# Binding a charged helical surface on a Selenomonadales cytotoxin

This site on a cytotoxin from Selenomonadales mixes charged side chains with nonpolar ones, mostly on helices beside a short strand. A binder must cover the nonpolar surface while offering partners to any charges it shields from water.

Target sequence: MPKISRSDKFIKELRKLVGKGVLTIEQVEKFLRLIEENPRHPSLRIKKIQGTADIFEASVNMSVRVSFQYIKPDTVYLRNIGEHDMTLKRP

Starting antibody Fv: VH: QVQLVESGGVVVQPGGSLRLSCAASGFSFSSYIMHWVRQAPGKGLEWVSLITHNGDYKHYSDSVKGRFTISRDNSKNSLYLQMNSLRTEDTALYYCAKDTVLDDTDEPGLAWGQGTLVTVSS VL: QSVLTQPPSASGTPGQRVTISCSGSSANPGLNLVNWYQHLPGTAPKLLIYSANQRPSGVPDRFSGSKSGTSASLAISGLQSEDEADYYCAAVQDLLVDVFGGGTKLTVL

Computed backbone of the complex, before any changes:
């Protein structure tokens, strides 16, 4: 199973989204379990972000996305989290 | 001006119960994650518990899990900590703390009250 | 509970530069959202540094922070007598949970 590492920006934005009620901790915990245990699960809707070398996007819920990258040998680095428009602007 | 005023700290016997309160003012209380943090005499700071803005998620340190319950009443701008089955190691100054995470200009961290002293002693 | 490791004490004379280290444990090698708090006796803790190296408004620029790998550092340049206090590092252990170092008692000689 991959190690999950997180940027400071990811943690700050996650706390904001939880505080706004847009995101629940249960949704984040489910997302993290899927990334660790079943990263091909169709609900993640993983795709490469256009215009980037190795940055990908995944879905947490209908409106919230995570940008991330794979870091060898075994790490998924969570870069940013936000409502859909925000992750595209600040991958 | 953010203000957090804790109250309810007293001397209590082991096995007893106590409820702490924190009165909040100077910010939109219902929009923020709130924390309890404590400091035992001669010891460092220890995170105790948090509650989300609407109370839908609560989390506790392993040292208090099952004995303490965090709650809030947003209509009264108040945060609470119900402490049951108190032990001598729960003796500490208990701080109420506001998470500062609401917008891009907030400095991520905690804003703290002055604390209320709980002494668990025979 | 995971505790960040700090030296229990530090000292310096007025005008000197002092550094205080903060290390993650093997259980939590990463350090996210490293904050530093100044705790003066009889007062609430005060945020000195956030996000490893950022200063809040009103904090003098003689306070600075840095982070490298699994460790972080607070530096106080131009040490003053009012800097005598306890200093705590904090970091995120979980999504919402802060963990604290054991604190460093700074004495100004």
């Amino acid at each position: 199973m991959p190690k999950i590492s997180r940027s400071d920006k990811f943690i700050k934005e996650l706390r904001k989204l939880v505080g706004k009620g847009v995101l629940t901790i249960e949704q984040v915990e489910k997302f993290l379990r899927l990334i660790e245990e079943n990263p091909r699960h169709p609900s993640l809707r993983i795709k490469k972000i256009q215009g980037t070398a190795d940055i990908f996007e995944a879905s947490v819920n209908m409106s919230v996305r995570v940008s991330f990258q794979y870091i060898k040998p075994d790490t998924v680095y969570l870069r940013n989290i936000g409502e859909h428009d925000m992750t595209l602007k600040r991958p | 001006q953010v203000q957090l005023v804790e109250s309810g700290g007293v001397v209590v016997q082991p096995g007893g119960s106590l409820r702490l309160s924190c009165a909040a003012s100077g910010f939109s209380f219902s929009s923020y994650i709130m924390h309890w943090v404590r400091q035992a005499p001669g010891k460092g700071l220890e995170w105790v518990s948090l509650i989300t803005h609407n109370g839908d998620y609560k989390h506790y340190s392993d040292s208090v899990k099952g004995r303490f319950t965090i709650s809030r009443d947003n209509s009264k701008n108040s945060l609470y900590l119900q402490m049951n089955s108190l032990r001598t190691e729960d003796t500490a100054l208990y701080y109420c703390a506001k998470d500062t995470v609401l917008d891009d200009t907030d400095e991520p961290g905690l804003a703290w009250g002055q604390g209320t002293l709980v002494t668990v002693s025979s | 509970q995971s505790v960040l490791t700090q030296p229990p004490s530090a000292s310096g004379t007025p005008g000197q530069r002092v550094t205080i280290s903060c290390s993650g444990s093997s259980a939590n090698p990463g350090l996210n959202l490293v904050n530093w708090y100044q705790h003066l006796p009889g007062t609430a803790p005060k945020l000195l540094i956030y996000s490893a190296n950022q200063r809040p408004s009103g904090v003098p620029d003689r306070f600075s922070g840095s982070k490298s790998g699994t460790s972080a550092s607070l530096a106080i340049s131009g040490l003053q007598s009012e800097d005598e206090a306890d200093y705590y590092c904090a970091a995120v252990q979980d999504l919402l949970v802060d963990v604290f170092g054991g604190g460093t008692k700074l004495t100004v000689l």

H: and L: mark the binder's heavy and light chains, each numbered sequentially; unprefixed residues belong to the target. All structures and binding changes here are computed, not measured. Each trial alters the parent sequence, the best design so far, which stays in place unless swaps are explicitly carried forward.

## The loops around Lys12, Gly19 and Ile25

In trial 1, predicted binding under H:p.Ile33Tyr, H:p.Asp56Asn and H:p.Pro108Lys is greatly impaired. In the parent, H:Ile33 grazes Arg15, H:Asp56 has no stable contact, and H:Pro108 rests against Lys12. A lysine there might repel Lys12, but the variant cannot be placed reliably enough to tell.

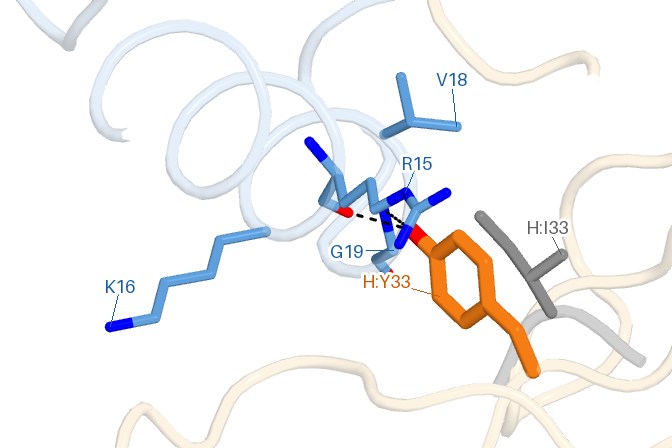
H:p.Ile33Tyr is shown near Arg15, Val18 and Gly19, with the old side chain gray, the new one orange and target residues blue. Dashes in these pictures mark polar contacts in a single prediction; a bond that most other predictions lack is treated as absent in the text.

In trial 2, introducing H:p.Ile33Trp, H:p.Asp103Trp, H:p.Pro108Lys and L:p.Asn32His lowers predicted affinity. H:Trp33 reaches Val18 and Gly19, H:Trp103 stays unengaged, and L:His32 preserves the hydrogen bonds to Arg6 and Asp8. However, H:Lys108 leaves Lys12, and light-chain backbone bonds to Asp8 and Arg15 disappear, perhaps outweighing a new salt bridge from H:Glu107 to Arg15.

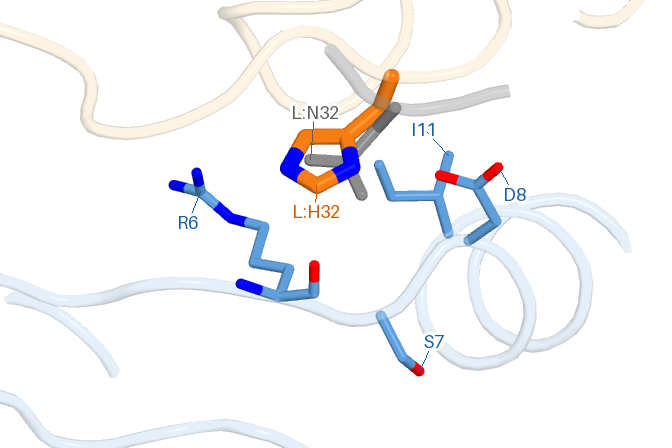
L:p.Asn32His is shown with Arg6, Asp8 and Ile11.

With H:p.Ser31Pro, H:p.Tyr57Asp and L:p.Leu31Arg in trial 3, the modelled hold loosens sharply. H:Ser31 and L:Leu31 only brush the target, whereas H:Tyr57 covers Ile25. Aspartate is probably a poor substitute against that nonpolar side chain, though no dependable complex emerges.

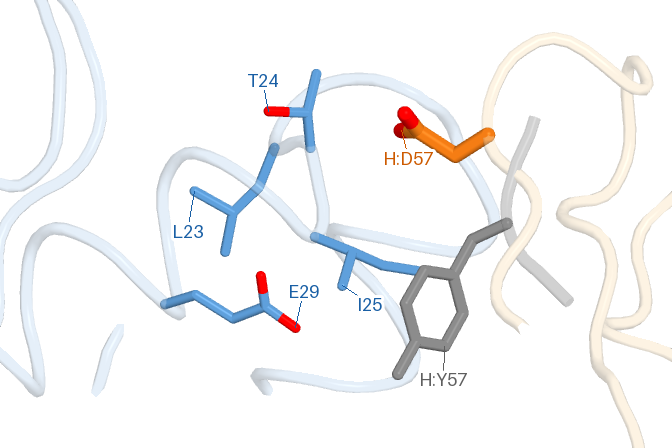
H:p.Tyr57Asp is shown with Thr24, Ile25 and Glu29.

Trial 4, H:p.Ile33Gln and L:p.Gly30Ile: predicted binding improves over the parent sequence. H:Gln33 still only grazes Arg15, and L:30 remains out of contact. The benefit may be indirect, since salt bridges appear from H:Asp103 to Lys16 and from L:Lys67 to Asp8. Both swaps are carried forward.

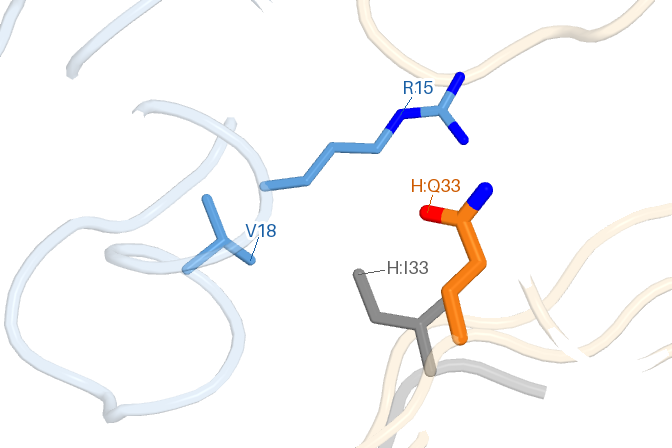
H:p.Ile33Gln is shown with Arg15 and Val18.

## CDR-L3 and the nonpolar patch

In trial 5, computed binding under L:p.Gln93Asp and L:p.Leu95Asp is severely impaired. L:Gln93 has no lasting contact, but L:Leu95 lies against Arg6, Leu14 and Val28. A charge may be costly there as this parent sits, although the variant's own placement is uncertain.

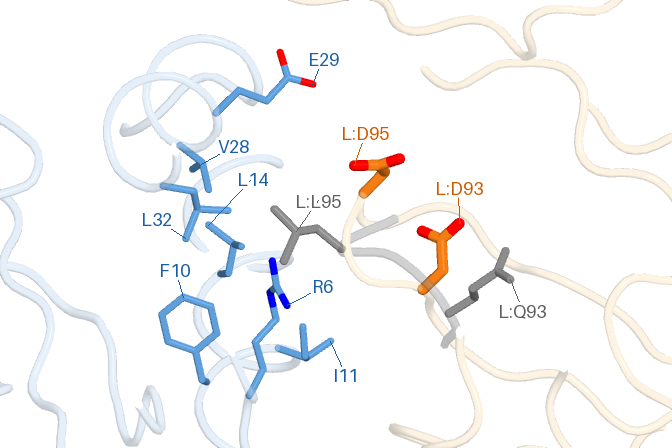
L:p.Leu95Asp and L:p.Gln93Asp are shown with Arg6, Leu14 and Val28.

In trial 6, introducing H:p.Gln33Met, L:p.Asn32Leu, L:p.Val92Ile and L:p.Leu96Glu greatly lowers predicted affinity. H:Met33 gains Gly19 and L:Ile92 stays on Ile11. But L:Leu32 gives up the hydrogen bonds to Arg6 and Asp8, while L:Glu96 loses Arg15 and sets a charge against Ile25. Either change could contribute.

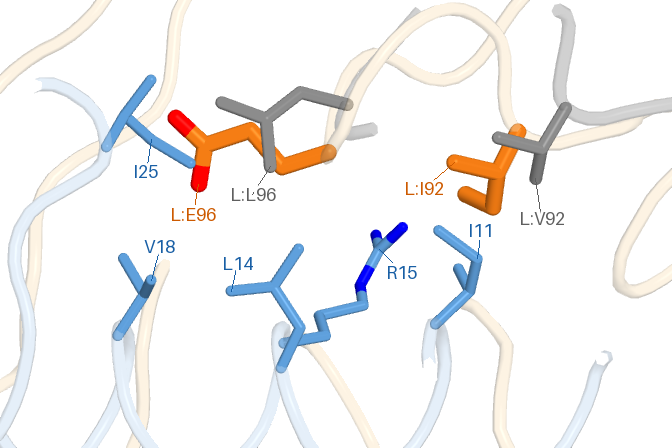
L:p.Leu96Glu and L:p.Val92Ile are shown with Ile11, Arg15 and Ile25.

## Along the helix from Lys12 to Gly21

With H:p.Thr52Ile, H:p.His53Tyr, H:p.Asp106Gly and H:p.Pro108Thr in trial 7, the modelled hold tightens. H:Ile52 newly meets Val18, and H:Tyr53 extends the histidine's Gly19 contact to Val18 and Gly21. Lys12 gains a bond from the H:Gly106 backbone and contact with H:Thr108. Broader coverage plausibly offsets the lost salt bridge to Lys16, though no swap is isolated. All four are carried forward.

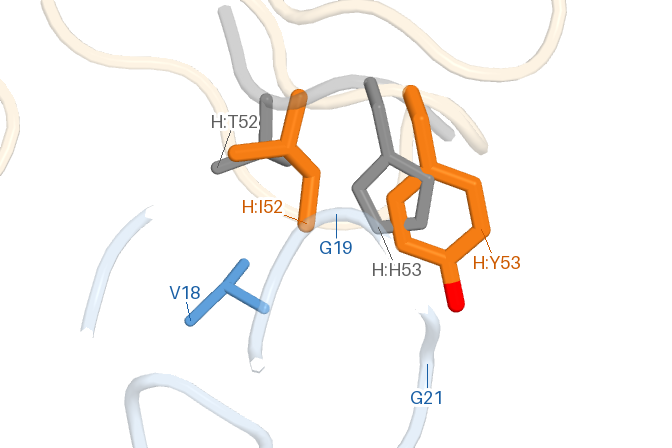
H:p.His53Tyr and H:p.Thr52Ile are shown with Val18, Gly19 and Gly21.

In trial 8, predicted binding under H:p.Asp99Ser, H:p.Thr108Gly, L:p.Leu95Gly and L:p.Asp98Trp is greatly impaired. The aspartates that pair with Arg15 are gone, as are side chains resting on Lys12 and Leu14. No reliable complex results; leaving Arg15 without its countercharges is one likely cost.

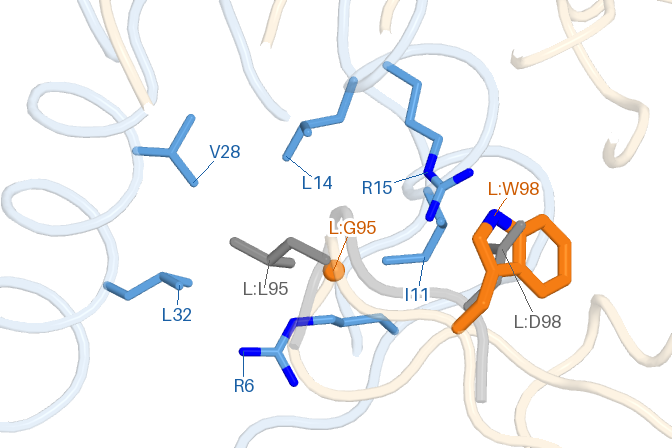
L:p.Leu95Gly and L:p.Asp98Trp are laid onto the parent's pose beside Arg6, Leu14 and Arg15.

## The light chain around Arg6, Asp8 and Ile11

In trial 9, introducing H:p.Gln33Asn, H:p.Gly106Asn, L:p.Leu31Ile and L:p.Leu33Asn sharply lowers expected affinity. The first three leave their contacts much as before. L:Asn33 adds a hydrogen bond to the Asp8 backbone but loses the leucine's contact with Lys12, suggesting that nonpolar coverage matters more here.

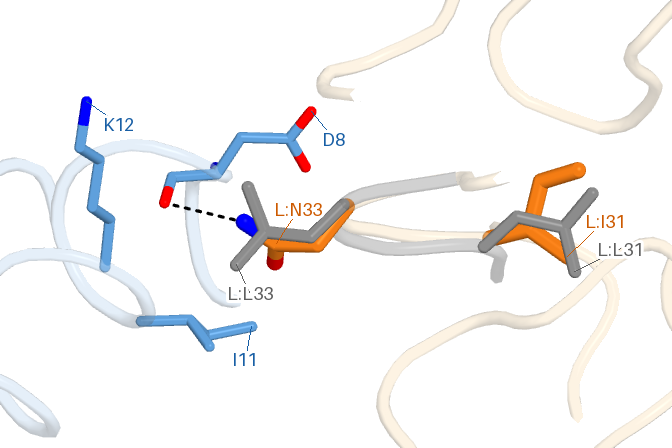
L:p.Leu33Asn and L:p.Leu31Ile are shown with Asp8, Ile11 and Lys12.

With H:p.Ser31Tyr, H:p.Val101Trp, H:p.Leu102Gly and L:p.Asn32Tyr in trial 10, the predicted hold loosens. H:Tyr31 remains peripheral and H:Trp101 adds Gly19, but H:Gly102 abandons Lys16 and Gly19. L:Tyr32 lies against Arg6 and Ile11 without the asparagine's hydrogen bonds. Added bulk apparently fails to repay these losses.

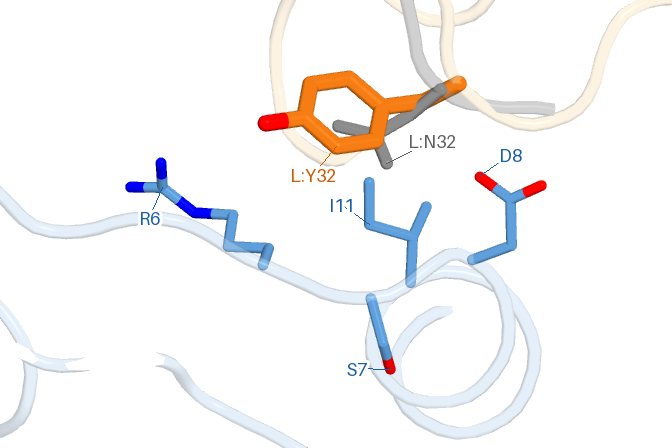
L:p.Asn32Tyr is shown with Arg6, Asp8 and Ile11.

Trial 11, L:p.Leu33Thr, L:p.Val92Tyr, L:p.Leu95Phe and L:p.Val97Trp: computed binding deteriorates greatly versus the parent sequence. L:Tyr92 keeps the valine's partners and L:Trp97 reaches Ile25. However, L:Thr33 loses Asp8 and Lys12, and L:Phe95 trades Arg6, Leu14 and Arg15 for Glu29. The large rings may disturb how the loops sit.

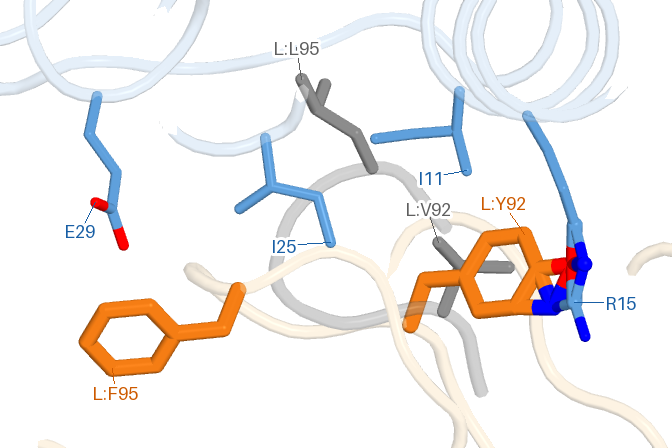
L:p.Leu95Phe and L:p.Val92Tyr are shown with Ile11, Arg15 and Glu29, the parent laid onto the variant's pose.

In trial 12, predicted binding under L:p.Pro29Gly, L:p.Gln93Asp and L:p.Leu95Asp is improved. The binder shifts: the L:Asp93 backbone now bonds to Arg6, while L:Asp95 leaves the leucine's site and merely skims Ile25 and Glu29. H:Gln33 gains a bond to the Gly19 backbone, and H:Tyr53 moves onto Lys20. All three swaps are carried forward.

The same aspartates fare badly in trial 5, so context matters. L:Gly29, which like the proline makes no contact, may permit the shift, as may the heavy-chain swaps from trial 7.

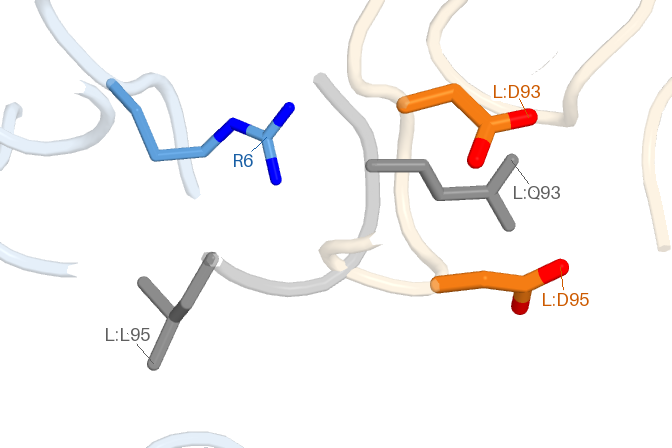
L:p.Leu95Asp and L:p.Gln93Asp are shown with Arg6, the parent laid onto the variant's pose.

## The two ends of the helix, near Asp8 and Lys20

In trial 13, introducing H:p.Tyr53Phe and L:p.Asp93Ser keeps predicted affinity about the same, and the parent stays. H:Phe53 still rests on Lys20, while L:Ser93 loses the backbone bond and only brushes Arg6. Neither the tyrosine hydroxyl nor this aspartate's charge appears essential.

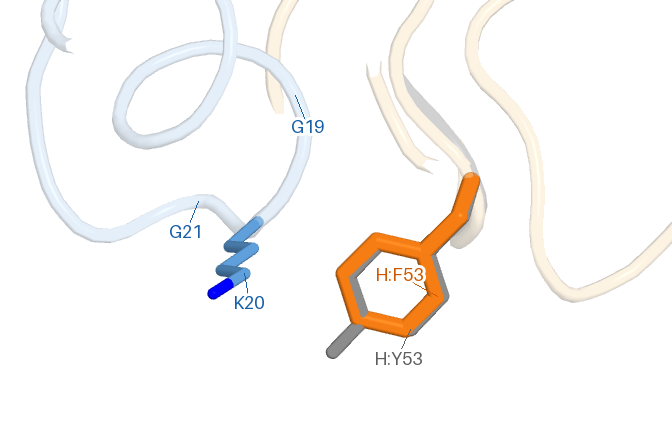
H:p.Tyr53Phe is shown with Gly19, Lys20 and Gly21.

With H:p.Tyr53Leu, L:p.Asn32Leu and L:p.Val97Ile in trial 14, the modelled hold loosens. H:Leu53 retains Lys20, but Ile25 loses contact with L:96 and L:97. Leucine at L:32 again cannot reproduce the hydrogen bonds to Arg6 and Asp8, a plausible cost.

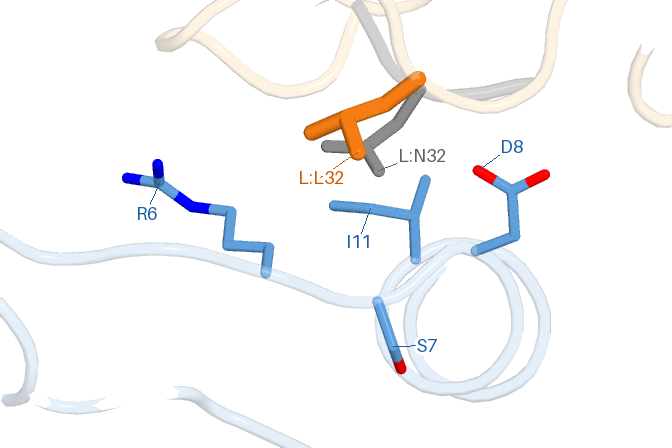
L:p.Asn32Leu is shown with Arg6, Asp8 and Ile11.

Trial 15, H:p.Ile52Thr, L:p.Asn28Trp, L:p.Leu33Tyr and L:p.Leu96Ile: predicted binding deteriorates steeply versus the parent sequence. H:Thr52 scarcely reaches Val18 and Gly19, L:Trp28 loses a bond to the Ile4 backbone, and L:Ile96 exchanges Val28 for Val18. L:Tyr33 keeps the leucine's contacts, yet neighbouring L:Asn32 loses its hydrogen bonds, perhaps through crowding.

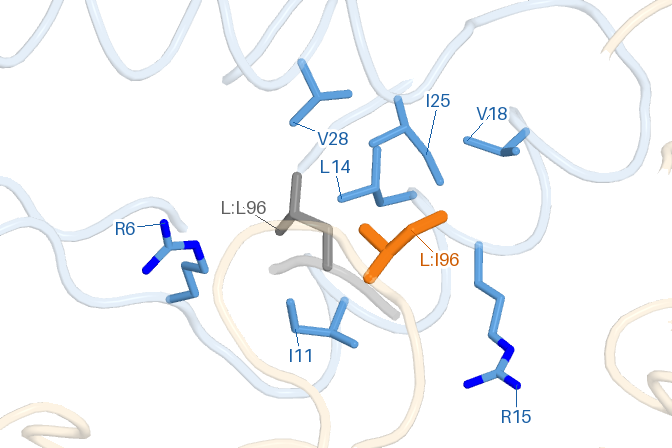
L:p.Leu96Ile is shown with Leu14, Val18, Ile25 and Val28.

In trial 16, computed binding under H:p.Tyr53His, H:p.Val101Pro and L:p.Asp93Phe is severely impaired. H:His53 trades Lys20 for a bond to Gly19, and L:Phe93 loses the bond to Arg6. H:Pro101 leaves Arg15 and Lys16, and the salt bridge from H:Asp99 to Arg15 breaks, suggesting that proline distorts CDR-H3.

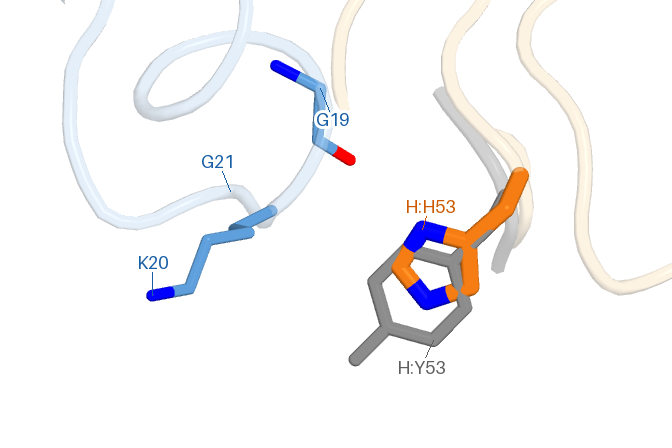
H:p.Tyr53His is shown with Gly19, Lys20 and Gly21.

In trial 17, introducing H:p.Gly106His and L:p.Leu33Gln greatly lowers predicted affinity. Both positions withdraw from Lys12: H:His106 loses the backbone bond, and L:Gln33 loses the leucine's packing there and on Asp8. As in trial 9, an added bond to the Asp8 backbone seems poor compensation.

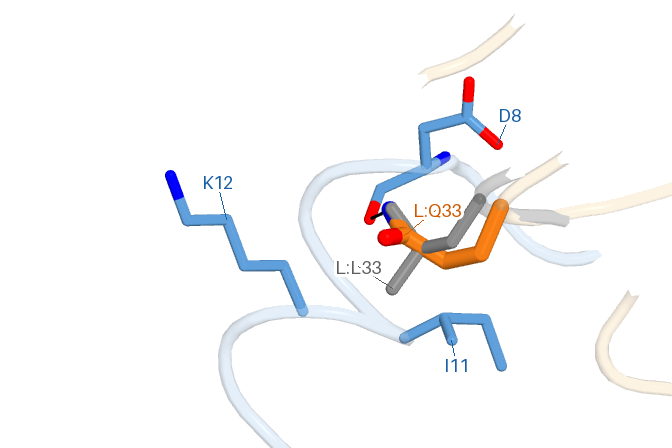
L:p.Leu33Gln is shown with Asp8, Ile11 and Lys12.

With H:p.Gln33Leu and H:p.His59Met in trial 18, the modelled hold loosens. H:Leu33 still touches Gly19 and H:Met59 still touches Ile25, but the respective hydrogen bonds to the Gly19 backbone and Glu26 vanish. These positions seem to contribute polar bonding as well as shape.

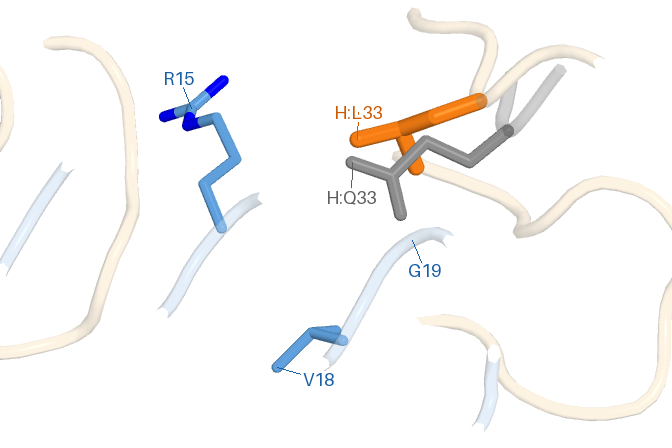
H:p.Gln33Leu is shown with Arg15, Val18 and Gly19.

## The whole interface

The best design comes from trial 12 and includes the swaps of trials 4 and 7. It is predicted to bind far better than the start, with a confidently modelled interface.

Final sequence: VH: QVQLVESGGVVVQPGGSLRLSCAASGFSFSSYQMHWVRQAPGKGLEWVSLIIYNGDYKHYSDSVKGRFTISRDNSKNSLYLQMNSLRTEDTALYYCAKDTVLDDTGETGLAWGQGTLVTVSS VL: QSVLTQPPSASGTPGQRVTISCSGSSANGILNLVNWYQHLPGTAPKLLIYSANQRPSGVPDRFSGSKSGTSASLAISGLQSEDEADYYCAAVDDDLVDVFGGGTKLTVL

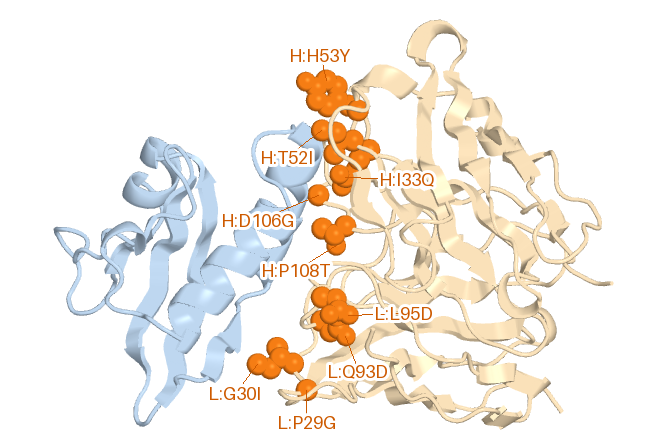
The final complex is shown with the target pale blue, the binder pale orange and side chains that differ from the start as orange spheres.

Because every trial combines swaps, preferences at single positions are inferences. The predictions favor aspartates at H:99 and L:98 around Arg15, a hydrogen-bonding asparagine at L:32 for Arg6 and Asp8, and leucine at L:33 across Asp8, Ile11 and Lys12. They favor aliphatic side chains at H:52, H:101 and H:102 along the helix, glycine at H:106 beside Lys12, and leucine at L:96 against Leu14, Ile25 and Val28. Tyrosine or phenylalanine suits H:53, while H:Gln33, H:Tyr57 and H:His59 combine packing with hydrogen bonds around Gly19, Ile25 and Glu26.

They disfavor removing the acidic partners of Arg15, placing polar side chains at L:33, stripping hydrogen bonds from L:32, and putting proline at H:101 or an acid at H:57 or L:96. Aspartate at L:95 is favored only in a context where the binder shifts and the charge lies clear of Leu14 and Val28.